Fifteen Eighty-Seven-Residue Questions: Reading a Minibinder Against a UspA Domain

The target is a UspA domain-containing protein from Desulfocurvibacter africanus, and the binder is a small designed protein of 87 residues. Every structure and every binding outcome below is computed; nothing here has been measured at the bench.

Target sequence: MDVKTILWPTDLSENSLKALDHVRDLASKHGAQVILLYVGIDLKNYFPAYGNYPNPELYERFEEWEQQQARTRLDELCTSRLGGCPKLVTRIASGDAVEEILKVIKECKVDLVVMTSHGHGHGNRQQEILHPGHTAERVSRLSPVPVQLINPYET
Starting binder sequence: DRARRVETFDLDPSQMGARRFFLLLRALLKRFRALPGRVVSVSVSREEVVVAFRNRRGDTLVFRLDTRGASDDTFRRIRRVVEEVVR

The two are predicted to dock like this:
Amino acid sequence: MDVKTILWPTDLSENSLKALDHVRDLASKHGAQVILLYVGIDLKNYFPAYGNYPNPELYERFEEWEQQQARTRLDELCTSRLGGCPKLVTRIASGDAVEEILKVIKECKVDLVVMTSHGHGHGNRQQEILHPGHTAERVSRLSPVPVQLINPYET
Amino acid sequence: DRARRVETFDLDPSQMGARRFFLLLRALLKRFRALPGRVVSVSVSREEVVVAFRNRRGDTLVFRLDTRGASDDTFRRIRRVVEEVVR
């Protein structure tokens, strides 16, 4: 199978970044493009539709701020840690992470998704090792292409 | 002087329900820890949760959550979430 486009969705957390070396190695091996995807918060999704608390200026200010900070961090990763990749593309979206990941898979004709699994709660380390987090589980189940999950606790 | 821009986001948990409130709070705090810049203050009280984040240019974003309407159980959970994420 010829892997031409790898999608790496990341929330820029320490656990998420543990997939970086794997993504770089795969991209180099296949001469593949890497799409580095960050999905930010869409504040509109957290207010009930029947509520009277929409403020377009609030949403725009928060989204602008988050995208600016994410762009800065993604650029740092591209220049410092992913310099060996044949081609790097960064993509910033806002909304539901699973929905945005699936959208990019289709739009960019992604061949392979690489992401880390993670969990919540400090007392559930054993469960986190055996079960992927909510986003990783849903993407693995719904993705039309292969998904490689990296265990951030064993790297 | 936009380098001193302070943006305040006032959110009231009674407007979104507890589940959505905790999801948003977790998402914001995780973003603050991952994005370039630093959290310069976090305060948790029965009146509000305030998180101030400062980017590298000196712009400050202040996120204020109104907790005055929160039940005791809701407030205890808010404090737990903040403690878990800020560490």

The starting binder faces a mostly greasy, aromatic patch with charges around it. On the target, a helix offers Leu58, Arg61, Phe62, Trp65, Glu66 and Gln69, while a neighboring stretch offers Ile41, Leu43, Tyr46 and Phe47. The binder meets them mainly with its first strand, which carries Glu7 and Phe9, and its first helix, which runs through Arg20, Leu28, Arg31 and Leu35. Each round changes the running best, which at first is this starting design.

Q: Three replacements on the binder's first helix come together: Leu23 to Lys, Ala27 to Ile and Ala34 to Ile. Leu23 rests on the target's Tyr46, Ala27 on its Ile41 and Ala34 on its Leu12. Does the set help?

A: The trio outperforms the starting design in silico and becomes the running best. The pose shifts. Lys23 and Ile27 now meet the target's Phe47, and Ile34 stays on Leu12. Elsewhere, Glu7 and Phe9 gain contact with Trp65, and Asp12 makes a backbone hydrogen bond to Tyr53, while Arg20 and Leu24 leave Tyr46. The larger greasy side chains at 27 and 34 plausibly cover more of the surface, but the round cannot divide the credit.

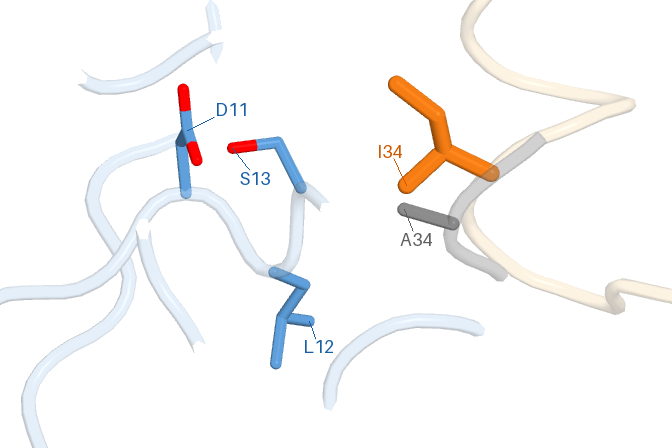
Ala34 to Ile, with the old side chain gray, the new one orange and the target's Asp11, Leu12 and Ser13 blue. Only one of the repeated predictions is pictured each time, with dashes for its possible hydrogen bonds; some don't hold up in repeat predictions, and the text doesn't count them.

Q: Next come Glu7 to Leu in strand 1, Met16 to Pro in a loop and Leu61 to Phe in strand 4. In the running best, Glu7 lies against the target's Trp65, Met16 against Tyr53 and Pro54, and Leu61 against Gln69. What follows?

A: Predicted affinity decreases by a large margin, and the running best stays. The model cannot place this variant reliably, so there are no new contacts to read. Proline stiffens a backbone, which may contribute at 16, but nothing separates the three replacements.

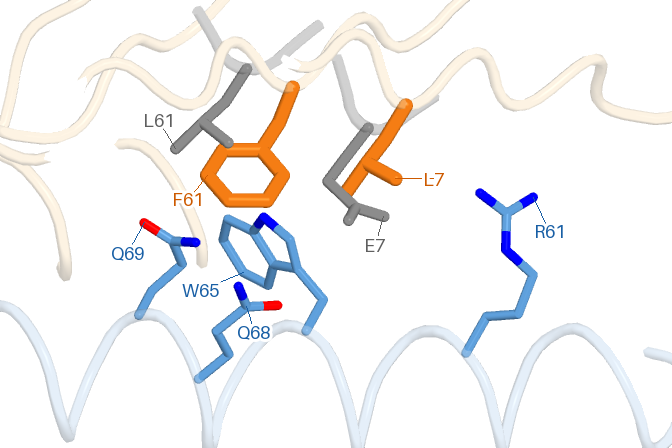
Glu7 to Leu and Leu61 to Phe, with the variant laid onto the earlier design's pose and the target's Arg61, Trp65, Gln68 and Gln69 drawn.

Q: Two leucines are cut down: Leu11 to Ala in strand 1 and Leu28 to Ala in helix 1. Leu11 only grazes the target's Tyr53 and Leu58, while Leu28 rests on Phe62. How much do they matter?

A: The pair is predicted to be severely damaging, so it is dropped. No trustworthy pose emerges. Alanine offers much less greasy surface than leucine, a likely part of the loss, though the round does not say which position costs more.

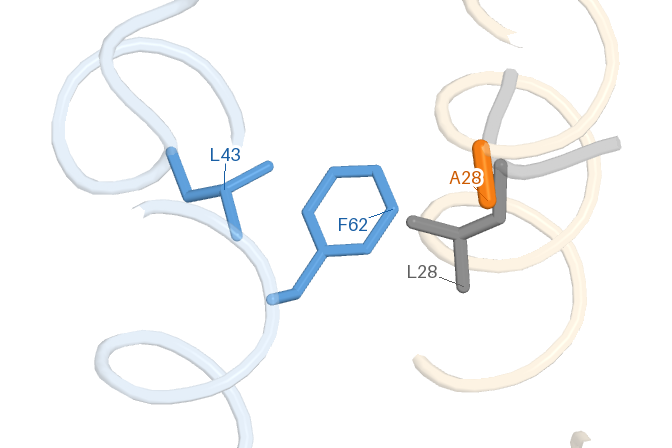
Leu28 to Ala, with the target's Leu43 and Phe62 drawn.

Q: Met16 to Ile is tried alone. Met16, in the loop before helix 1, touches the target's Tyr53 and Pro54. Can another greasy side chain stand in?

A: It comes out behind in the prediction, and Met16 is kept. Ile16 meets Phe47 instead. Arg5 gains a hydrogen bond to Gln68, Glu7 a salt bridge with Arg61, and Leu24 contact with Tyr46. In exchange, Arg20 loses its hydrogen bond to the backbone of Pro48, Lys23 leaves Phe47 and Arg31 leaves Phe62. Isoleucine is shorter and stiffer than methionine, which may make it a poorer fit here.

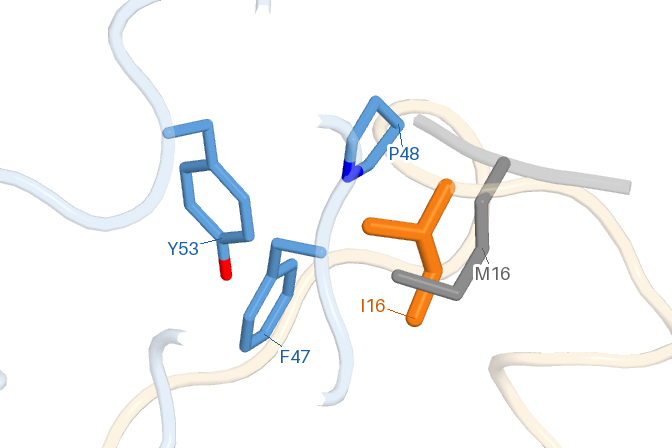
Met16 to Ile, with the old binder laid onto the new pose and the target's Phe47, Pro48 and Tyr53 drawn.

Q: Phe9 to Leu, Leu11 to Ala and Arg56 to Thr arrive together. Phe9, in strand 1, sits on the target's Arg61, Phe62 and Trp65; Leu11 grazes Tyr53 and Leu58; Arg56, in a loop, lies along Glu76. Does the interface survive?

A: The modelled interaction gets much weaker, and the set is not carried forward. Again the variant has no dependable placement. The replacements remove an aromatic ring, greasy bulk and a positive charge near an acidic residue. Any of these could hurt, and the blame cannot be assigned.

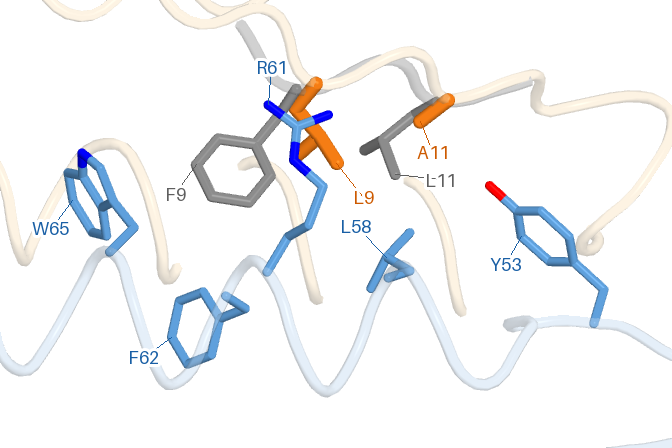
Phe9 to Leu and Leu11 to Ala, with the variant laid onto the earlier design's pose and the target's Tyr53, Leu58, Arg61, Phe62 and Trp65 drawn.

Q: Arg20 to Ala is a single replacement in helix 1. The side chain of Arg20 hydrogen-bonds to the backbone of the target's Pro48. Is that bond worth keeping?

A: The alanine variant underperforms in silico, so Arg20 remains. Its pose is too uncertain to interpret, but alanine has no polar group with which to replace the hydrogen bond, and that is the likeliest reason.

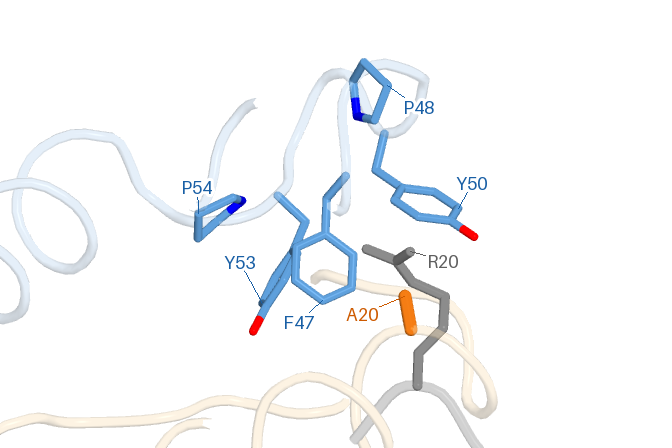
Arg20 to Ala, with the target's Phe47, Pro48, Tyr50, Tyr53 and Pro54 drawn.

Q: Now Phe9 to Ala, Leu35 to Lys and Leu61 to Tyr. Phe9 covers the target's Arg61, Phe62 and Trp65. Leu35, in helix 1, touches Leu12, Tyr38, Trp65, Glu66 and Gln69. Leu61, in strand 4, touches Gln69. What does the model make of them?

A: Predicted affinity falls far below that of the running best, which stands. No reliable pose is found. Losing the ring at 9 and placing a charge at largely greasy position 35 are both plausible causes, but the round isolates neither.

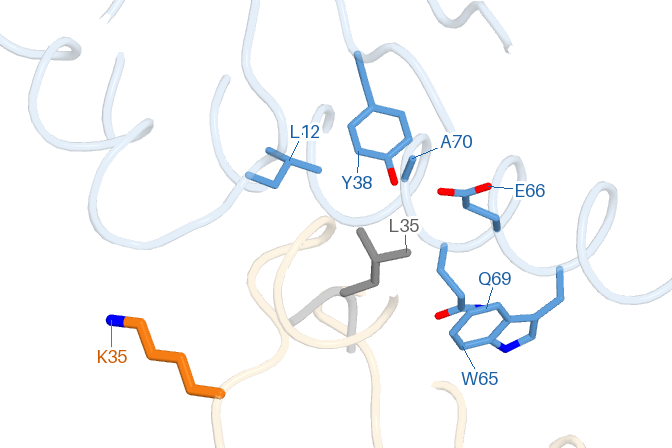
Leu35 to Lys, with the variant laid onto the earlier design's pose and the target's Leu12, Tyr38, Trp65, Glu66, Gln69 and Ala70 drawn.

Q: Phe32 to Ile in helix 1 is paired with Val49 to Ile in strand 3. Phe32 lies on the target's Trp65; Val49 has no lasting contact with the target. Is a smaller, non-aromatic side chain acceptable at 32?

A: The pair is predicted to be advantageous and becomes the running best. Ile32 touches both Phe62 and Trp65, while Ile49 still has no steady contact. Arg2 gains a hydrogen bond to Thr72, Glu7 a salt bridge with Arg61, and Asn55 a hydrogen bond to Gln69. Phe9 leaves Trp65, and Leu35 leaves Trp65 and Glu66. The compact greasy side chain at 32 may suit the aromatic surface, though Ile49 could also contribute.

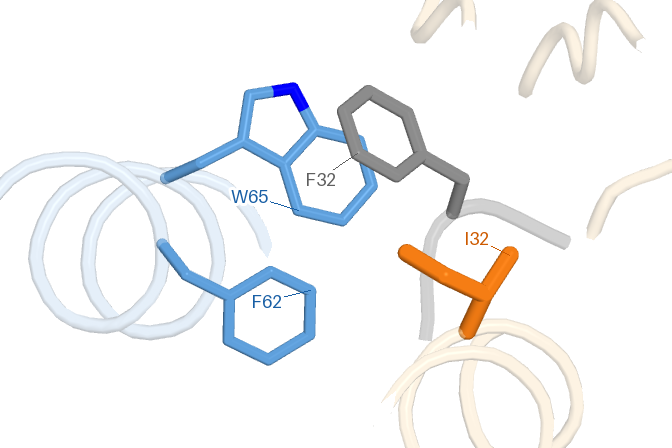
Phe32 to Ile, with the target's Phe62 and Trp65 drawn.

Q: Arg5 to Lys, Glu7 to Pro and Asp12 to Leu are made together. Arg5 hydrogen-bonds to the target's Gln68 and lies against it; Glu7 pairs with Arg61 and touches Trp65; Asp12 uses its backbone to hydrogen-bond to Tyr53. Can the strand end absorb all this?

A: The set lands far behind in the prediction and is discarded, with no confident placement to examine. Proline generally suits a strand poorly, which may be part of the trouble, but the three effects remain tangled.

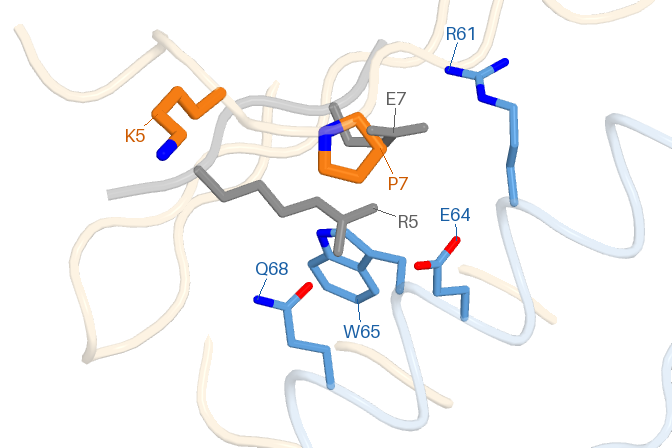
Glu7 to Pro and Arg5 to Lys, with the variant laid onto the earlier design's pose and the target's Arg61, Glu64, Trp65 and Gln68 drawn.

Q: Pro36 to Met is a lone replacement near the end of helix 1. Pro36 rests on the target's Arg73. What might a long, flexible side chain do there?

A: Predicted affinity increases greatly, and Met36 enters the running best. It now lies against Trp65. Phe9 regains Trp65, Ile27 gains Ile41, and Ile34 makes a backbone hydrogen bond to Arg73. Arg2 loses its bond to Thr72, Met16 its contact with Phe47, and Arg31 its contact with Phe62. Methionine's long greasy side chain probably suits the aromatic Trp65 well.

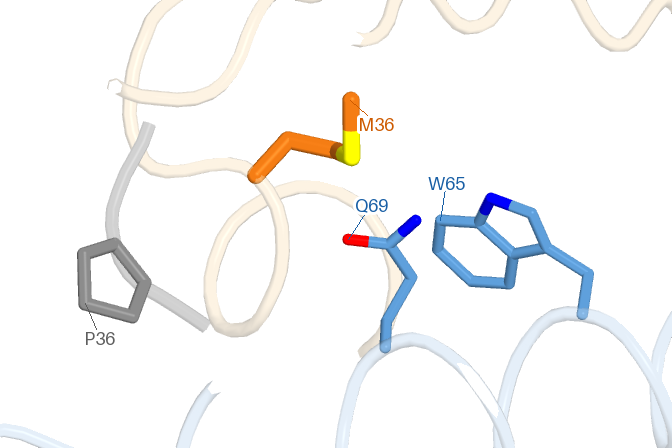
Pro36 to Met, with the old binder laid onto the new pose and the target's Trp65 and Gln69 drawn.

Q: Glu7 to Ala tests strand 1 alone. Glu7 forms a salt bridge with the target's Arg61 and touches Trp65. How much is that charge worth?

A: The replacement is predicted to be tolerated, with essentially no change, and the running best keeps Glu7. Ala7 only brushes Trp65, while Leu35 gains a backbone hydrogen bond to Arg73. The salt bridge seems to add little net benefit here.

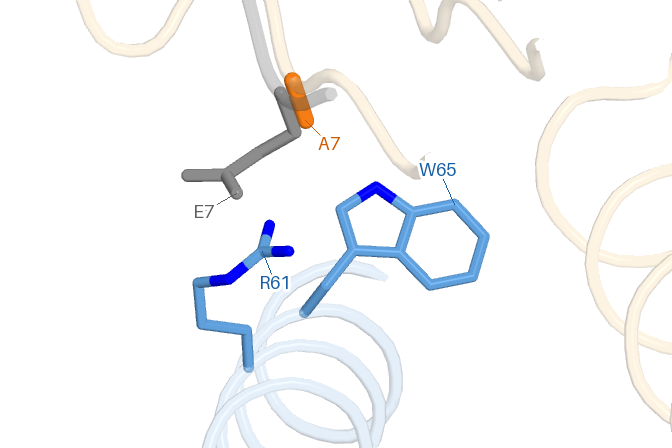
Glu7 to Ala, with the target's Arg61 and Trp65 drawn.

Q: Phe9 to Met, Lys23 to Met and Leu28 to Ile swap three side chains at once. Phe9 covers the target's Leu58, Arg61, Phe62 and Trp65; Lys23 lies on Phe47; Leu28 lies on Leu43 and Phe62. Will greasy substitutes do?

A: The modelled interaction becomes far weaker, and none is kept. Met9 retains only Leu58, Met23 touches Tyr46 and Ile129, and Ile28 keeps both old contacts. Met16 gains Phe47, Arg20 a hydrogen bond to the backbone of Tyr46, and Arg31 Phe62, while Glu7 leaves Trp65. Losing the aromatic ring at 9 is a reasonable suspect, not an isolated cause.

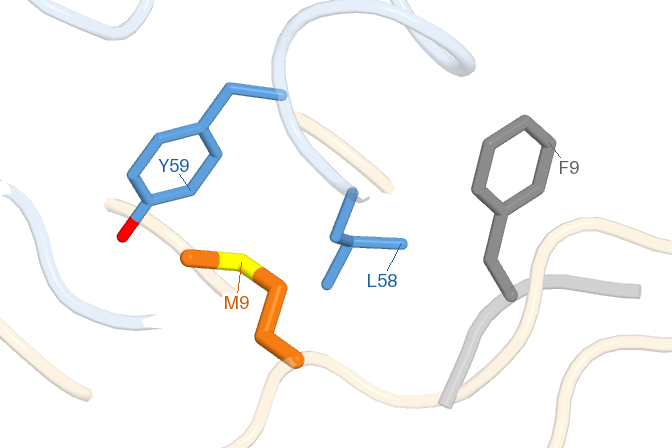
Phe9 to Met, with the old binder laid onto the new pose and the target's Leu58 and Tyr59 drawn.

Q: Leu11 to Tyr is made alone in strand 1, where Leu11 grazes the target's Tyr53 and Leu58. Could a larger aromatic reach further?

A: It underperforms the running best in silico, so Leu11 stays. Tyr11 finds no steady contact, and the pose shifts. Arg5 now touches Trp65 and hydrogen-bonds to the backbone of Arg61, but also brings like charges close together. Glu7 leaves Trp65, Thr8 loses its backbone hydrogen bond to Arg61, and Phe9 leaves Arg61. Tyrosine's extra bulk may be hard to accommodate.

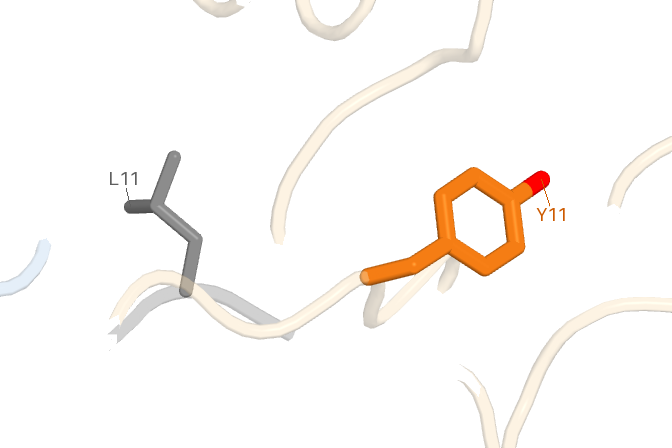
Leu11 to Tyr, with the old binder laid onto the new pose and no target residue close enough to be drawn.

Q: Lys23 to Gln removes a positive charge from helix 1. Lys23 lies on the target's Phe47. Does the charge matter?

A: The prediction barely moves, and the running best keeps Lys23. Gln23 holds the same contact with Phe47. Leu11 gains Tyr53, and Leu35 gains Tyr38 plus a backbone hydrogen bond to Arg73. With Phe47 uncharged, contact here probably does not depend on lysine's charge.

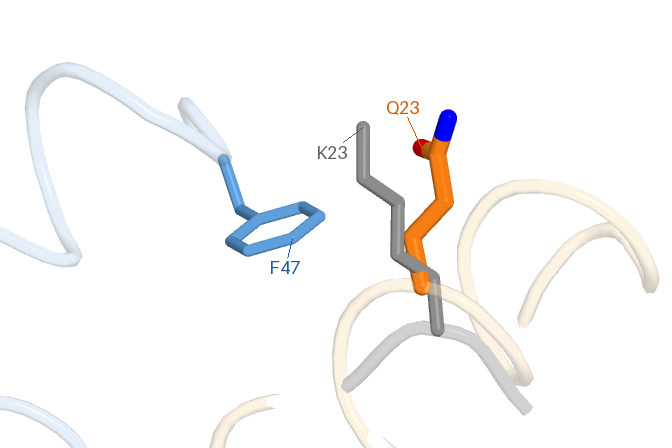
Lys23 to Gln, with the target's Phe47 drawn.

Q: Glu7 to Asp, Ile27 to Leu and Leu61 to Phe are combined. Glu7 pairs with the target's Arg61 and touches Trp65; Ile27 meets Ile41, Tyr46 and Phe47; Leu61 meets Trp65. Are these close relatives interchangeable?

A: The set is predicted to be damaging, and the running best is unchanged. Asp7 keeps the salt bridge but not Trp65, Leu27 loses Phe47, and Phe61 touches Phe62 and Trp65. The pose shifts: Arg20 and Leu24 gain Tyr46, but Thr8 loses its backbone bond to Arg61 and Phe9 leaves Arg61 and Trp65. Aspartate is shorter than glutamate, which may explain the lost contact at 7, but not the whole outcome.

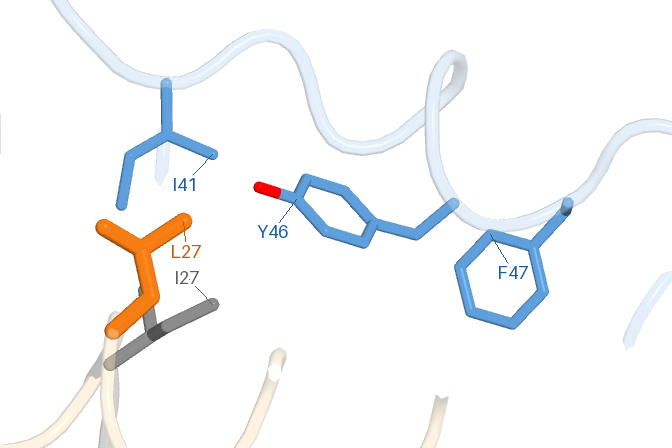
Ile27 to Leu, with the target's Ile41, Tyr46 and Phe47 drawn.

The overall best is the design that emerged from the Pro36 to Met round. It carries Lys23, Ile27, Ile32, Ile34, Met36 and Ile49, and its predicted affinity is far better than that of the starting design.

Final binder sequence: DRARRVETFDLDPSQMGARRFFKLLRILLKRIRILMGRVVSVSVSREEIVVAFRNRRGDTLVFRLDTRGASDDTFRRIRRVVEEVVR

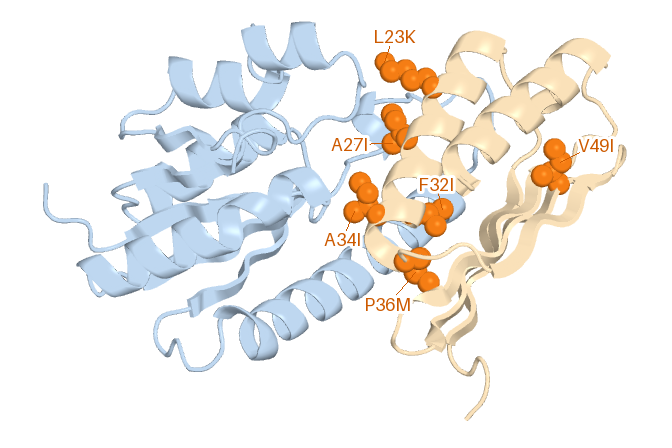
The whole final complex, with the target pale blue, the binder pale orange and the side chains that differ from the start as orange spheres.

What does this target want from a binder? The predictions favor a greasy helix face against its aromatic patch. The clearest lesson is at 36, where methionine alone does far better than proline. Isoleucine at 27, 32 and 34 belongs to favorable sets, so its value at each position is likely but unproven. Leucine is the side chain to keep at 11, 28 and 35: tyrosine alone hurts at 11, while the alternatives at 28 and 35 appear only in losing groups.

Around that core, Phe9 spans Leu58, Arg61, Phe62 and Trp65, and each set that replaces it fares much worse, though never in isolation. Met16 is favored over isoleucine, and Arg20 over alanine, probably for its polar reach to the target's backbone. Arg31 is untested, but its salt bridge with Glu66 and hydrogen bonds to Tyr38 and the backbone of Val39 argue for keeping it.

Some positions are forgiving. Glu7 can become alanine and Lys23 glutamine with little predicted change, so neither charge looks essential. What the predictions advise against is trimming the greasy core or swapping Met16 or Leu11 for a differently shaped side chain. Proline at 7 or 16, a charge at 35 and an aromatic at 61 also look risky, but each was seen only alongside other replacements.